Designing a minibinder against a cupin type-2 domain-containing protein from Pseudomonadota

Target sequence: MALKKPAVKRPKTKTAGAVKGGNGRYQFTLARVKDVPAGTGYSTSHGGVVEGKRMLVGYIHKARGTGSRMHTHKNEQFNYVVRGTLVGSVNGKRVKAPAGTLIYIPAMAPHTLVAAPDDEDVIFIAIKDLSQGIIGKAVDGTMAGPHYEKGFAPRTMTK

Starting binder sequence: QEKLKSEKEFQEYFDIILAQVKQASEQTGYSPKKVAETYFEHQLSPTRQANKDELRKRYEKLLKQ

All structures and effects on binding here were computed rather than measured, and are best read as plausible estimates.

1. The first candidate combined T38->V and Y39->M in binder helix 2. T38 had hydrogen-bonded to the backbone of target M143, and Y39 had rested against target P37 and T40. The predicted change in binding was an increase, making this the current lead. V38 packed against target M143, M39 kept the tyrosine's partners, and binder I17 reached target P37. Valine plausibly suited the nonpolar methionine, although neither substitution could be credited alone.

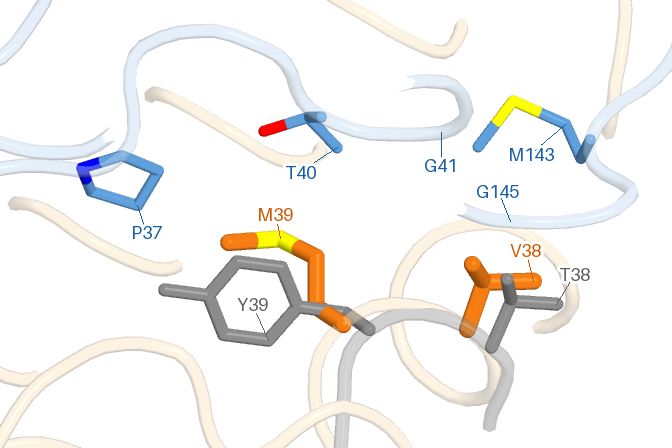
Binder T38->V and Y39->M, with old side chains in gray, new ones in orange, and target residues including P37, T40 and M143 in blue. Dashes in these pictures mark polar contacts in a single prediction; the text counts only contacts that most of the models share.

2. E41->H and H42->W also changed helix 2. E41 had only grazed the target, whereas H42 had contacted target G145, P146, Y148 and M157 and hydrogen-bonded to Y148. Predicted affinity following the pair turned out lower, and both were dropped. H41 touched target M157, but W42 packed only against G145 and P146, bonding to Y148 through its own backbone. Tryptophan may have fitted this site less well than histidine.

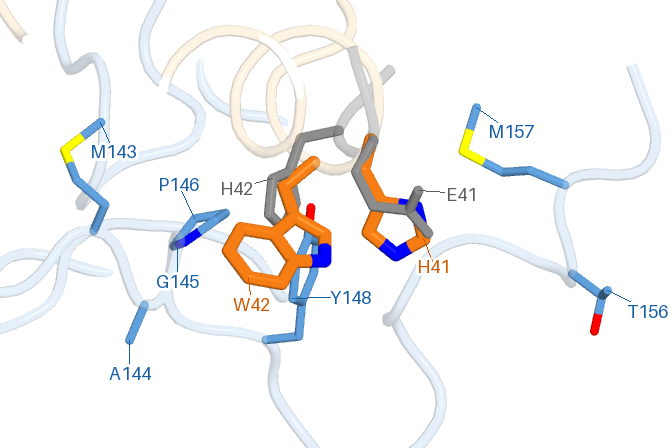
Binder E41->H and H42->W beside target G145, P146, Y148 and M157.

3. Y59->R replaced a helix 3 residue with no lasting target contact. Incorporating it was predicted to reduce affinity, so the current lead stood. Arginine made no stable contact either, though binder P46 gained one with target H46. The contacts did not explain the decline.

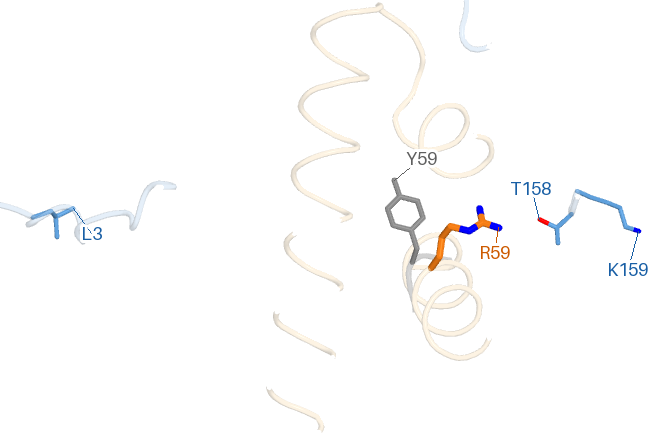
Binder Y59->R with target L3, T158 and K159.

4. A24->E in helix 1 came with Y59->F. A24 had touched target T40, while Y59 lacked a regular partner. This variant's modelled grip was tighter, and it became the current lead. E24 lay against target G39, T40 and I135 and hydrogen-bonded to the backbone of T40 and G41, while binder R48 gained a salt bridge with target D35. F59 remained unengaged. A carboxylate accepting bonds from backbone amides offered a likely explanation, but the substitutions were not separated.

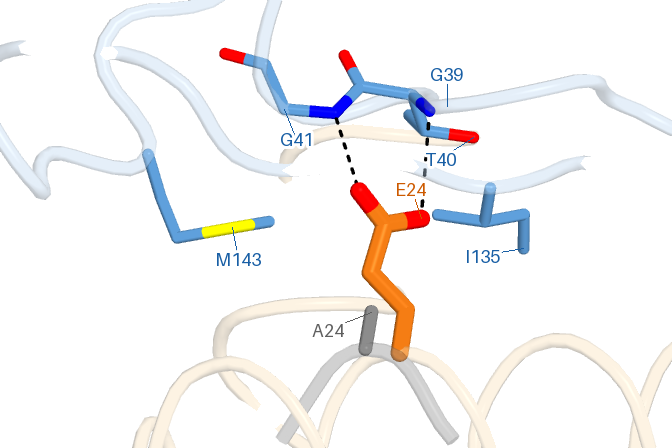
Binder A24->E beside target G39, T40, G41 and I135.

5. V38->H replaced the valine that by then touched target T40 and M143. The computed change in binding was a large decrease, and valine stayed. H38 contacted target M143 and bonded to its backbone, while binder Q27 lost its bond to the backbone of target I135. The larger, more polar ring probably fitted poorly despite its new hydrogen bond.

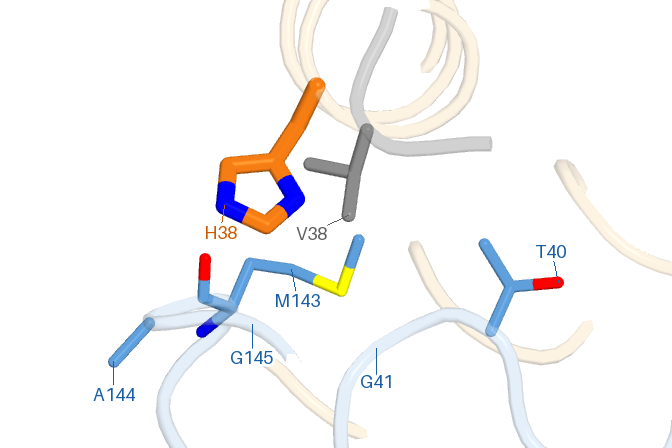
Binder V38->H beside target T40, G41 and M143.

6. This candidate paired Y30->M in a loop with L63->I in helix 3. Y30 had covered target T142 and M143, and L63 had touched target L3. Predicted affinity turned out lower, and neither was kept. M30 retained only target M143, I63 met target M1 instead of L3, and several helix 1 contacts disappeared. Losing the broad aromatic surface may have contributed.

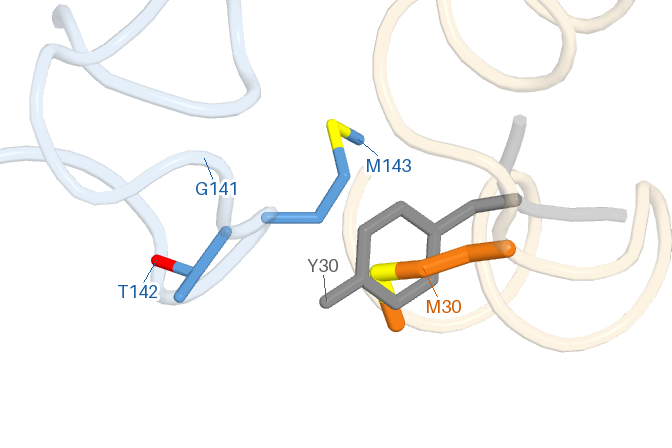
Binder Y30->M beside target G141, T142 and M143.

7. L18->Y altered a helix 1 residue that had leaned on target L3. Incorporating it was predicted to leave affinity about the same, and the current lead was retained. Y18 found no consistent partner, suggesting that the leucine's contact mattered little.

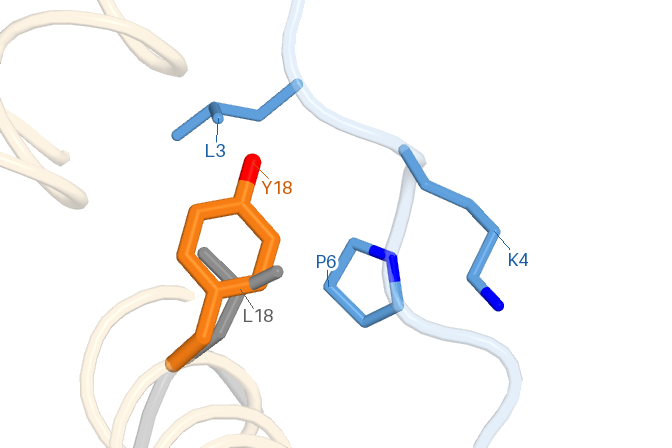
Binder L18->Y with target L3, K4 and P6.

8. H42->I replaced the histidine that sat against target P146, Y148 and M157 and bonded to Y148. The variant's predicted grip was far looser, so histidine stayed. No reliable bound arrangement emerged, leaving no new contacts to interpret. Isoleucine presumably could not replace a flat ring capable of hydrogen bonding.

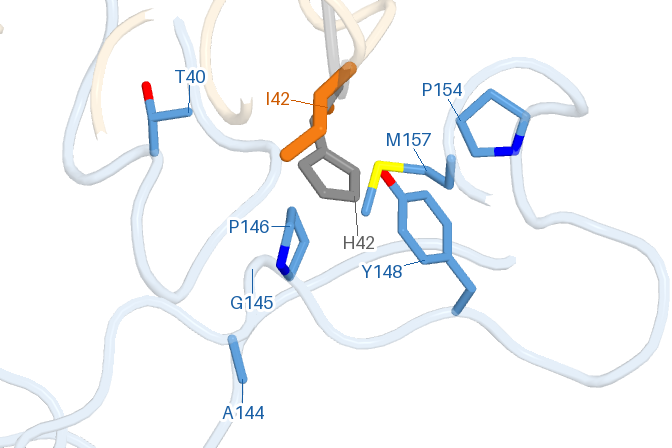
Binder H42->I with target P146, Y148 and M157.

9. A19->F and Q23->T came together in helix 1. A19 had only brushed target A16, while Q23 had touched it and bonded to the backbone of target K14 and A16. The predicted change in binding was a decrease, and the pair was set aside. F19 reached target V8, P11 and A16, but T23 held no stable contact. The added packing may not have repaid the loss of the longer glutamine's hydrogen bonds.

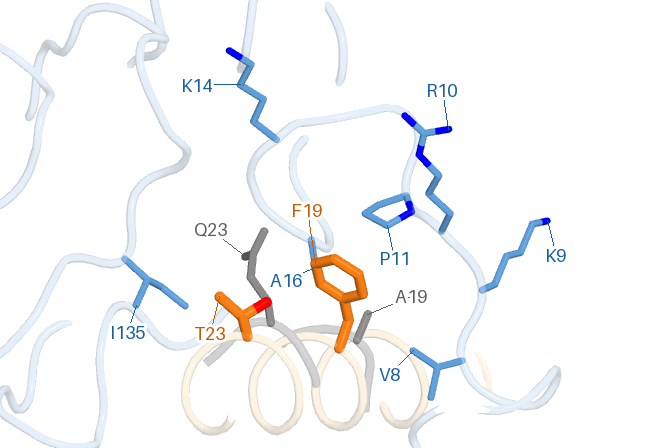
Binder A19->F and Q23->T with target V8, P11, K14 and A16.

10. M39->Y restored the starting residue where methionine by then touched only target T40. Predicted affinity following the reversal turned out higher, giving a new current lead. Y39 spanned target P37 and T40, the binder shifted, and its Q20 regained a bond to the backbone of target P37. Aromatic rings often stack well on proline, which could explain the gain. In hindsight, candidate 1 may have advanced despite its methionine.

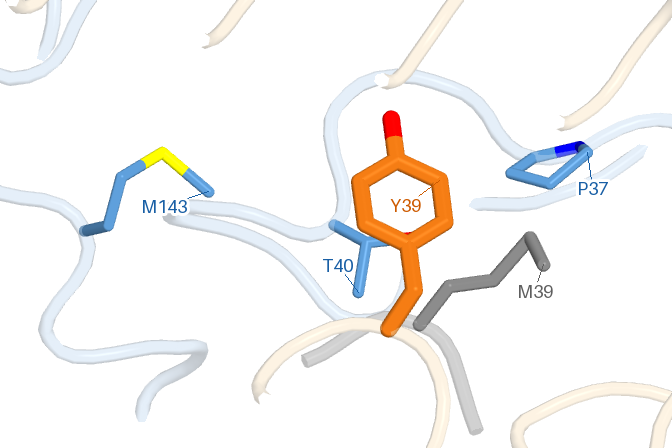
Binder M39->Y beside target P37, T40 and M143.

11. V38->H was combined with the loop substitution Q43->N. V38 had contacted target M143, and Q43 had no persistent partner. Incorporating both was predicted to reduce affinity sharply, and neither was adopted. H38 touched target T40, G41 and M143, N43 stayed unengaged, and the binder moved, losing the contact between its I17 and target P37. As in candidate 5, histidine seemed too bulky or polar here.

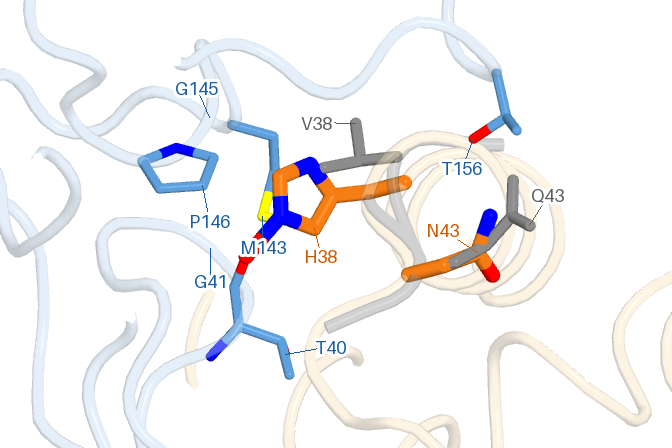
Binder V38->H and Q43->N with target T40, G41 and M143.

12. I16->A shortened a helix 1 side chain that had nestled against target A16, G17 and V36. The variant's modelled grip was much looser, so isoleucine remained. The alanine only skimmed the target, and binder Q23 and E24 lost bonds to the backbone of target I135 and T40, respectively. Isoleucine's nonpolar bulk probably helped seat the whole helix.

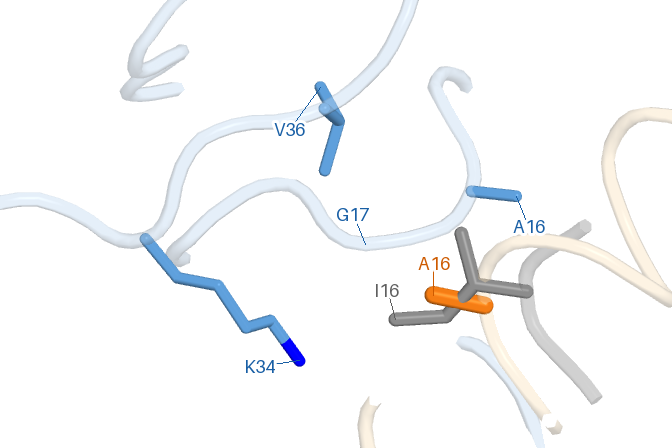
Binder I16->A beside target A16, G17, K34 and V36.

13. V35->W and Y39->F changed helix 2, where V35 had touched target M143 and Y39 had touched target P37 and T40. The computed change in binding was a large decrease, and both were discarded. The binder could not be placed with confidence. Crowding by tryptophan was a plausible cause, though loss of the tyrosine hydroxyl could also have mattered.

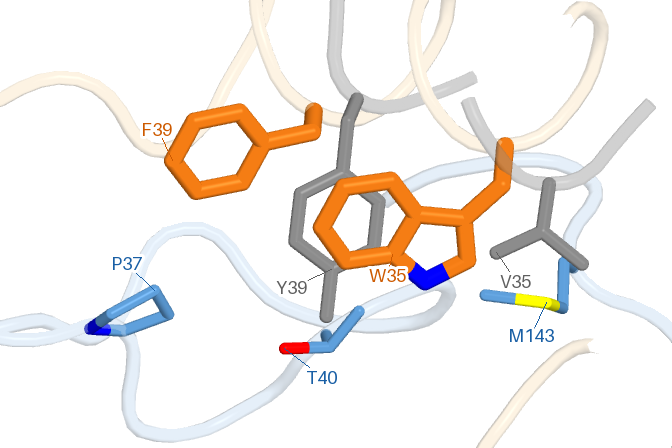
Binder V35->W and Y39->F with target P37, T40 and M143.

14. Q27->W in helix 1 accompanied Y39->N. Q27 had bonded to the backbone of target G136 and, through its own backbone, to target K137. Y39 had covered target P37 and T40. Predicted affinity turned out far lower, leaving the current lead in place. W27 packed against target G136 and K137 but kept only the K137 bond, and N39 lost target P37. Either loss could have contributed.

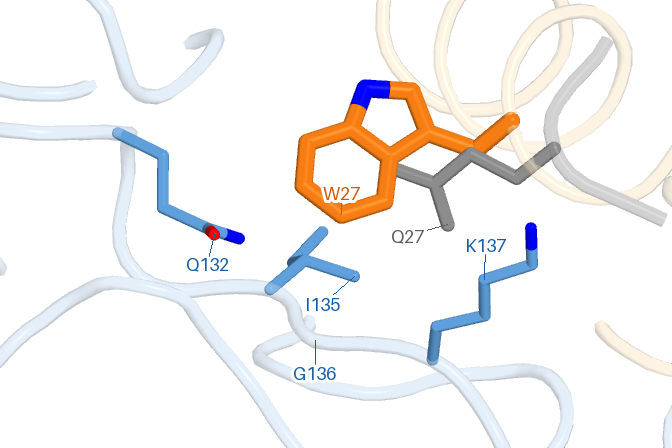
Binder Q27->W beside target I135, G136 and K137.

15. R48->L replaced a helix 3 arginine that had touched target P37 and hydrogen-bonded to target T40. Incorporating it was predicted to boost affinity, and this candidate became the current lead. L48 had no lasting target contact, but binder Q43 took over both of the arginine's interactions, and binder E41 met target M157. The benefit was probably indirect, perhaps from making room for the glutamine.

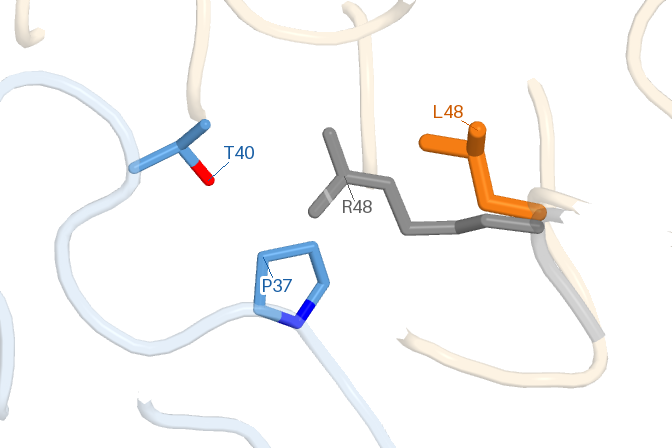
Binder R48->L with target P37 and T40.

16. Y30->L was paired with H42->I. Y30 had contacted target T142 and M143, while H42 had contacted target P146, Y148 and M157. The variant's expected grip was far looser, and it was not carried forward. L30 kept only target M143, and I42 touched target G145, P146 and M157 but lost both packing and hydrogen bonding with Y148. Given candidate 8, removing the histidine probably explained much of the decline.

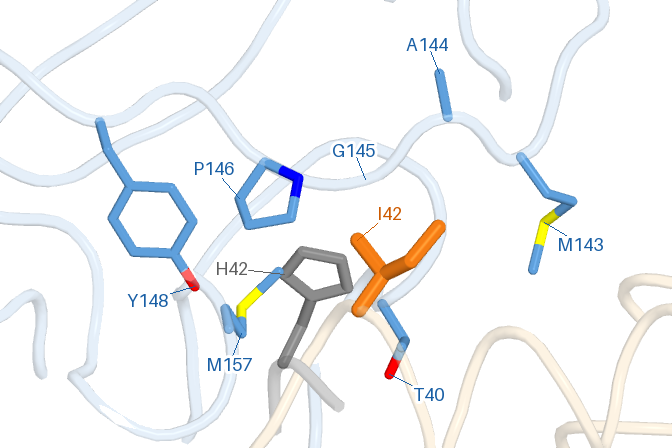
Binder H42->I beside target G145, P146, Y148 and M157.

The best design overall was candidate 15, which carried A24->E, T38->V, R48->L and Y59->F. It was predicted to bind far better than the starting design, with a confidently modelled interface.

Final binder sequence: QEKLKSEKEFQEYFDIILAQVKQESEQTGYSPKKVAEVYFEHQLSPTLQANKDELRKRFEKLLKQ

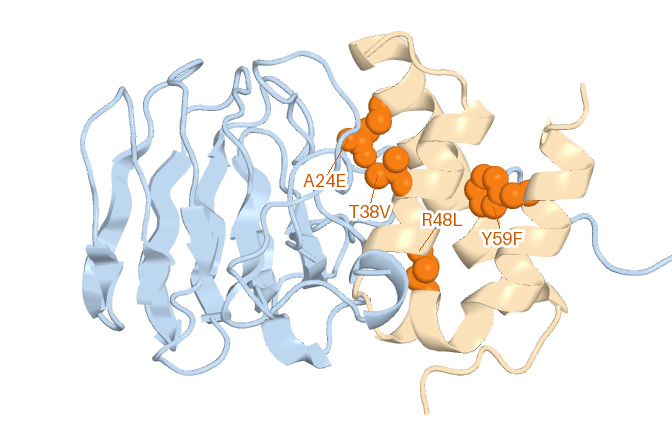
The whole final complex, with the target in pale blue, the binder in pale orange, and side chains that differ from the start as orange spheres.

Along binder helix 1, the predictions favored nonpolar bulk at I16, against target A16 and G17, followed by long polar side chains that bonded to the target's backbone. Binder Q20 reached target A16 and P37, Q23 reached target I135, E24 reached target T40 and G41, and Q27 reached target G136. Support for these polar residues came from contacts and paired substitutions rather than isolated tests.

Further along the binder, the predictions favored a compact, nonpolar V38, which joined T28, Y30 and V35 around target M143. They also favored an aromatic Y39 against target P37 and T40, and an H42 that both packed and hydrogen-bonded at target Y148. Leucine was preferred to arginine at binder position 48, with Q43 engaging the target instead.

The clearest changes to avoid for predicted binding were shrinking binder I16 to alanine, placing histidine at position 38, and exchanging H42 for isoleucine. Arginine at position 59 was also disfavored, for unclear reasons. Paired substitutions cautioned, less firmly, against removing the ring at position 30, shortening Q23, or placing tryptophan at positions 27, 35 or 42.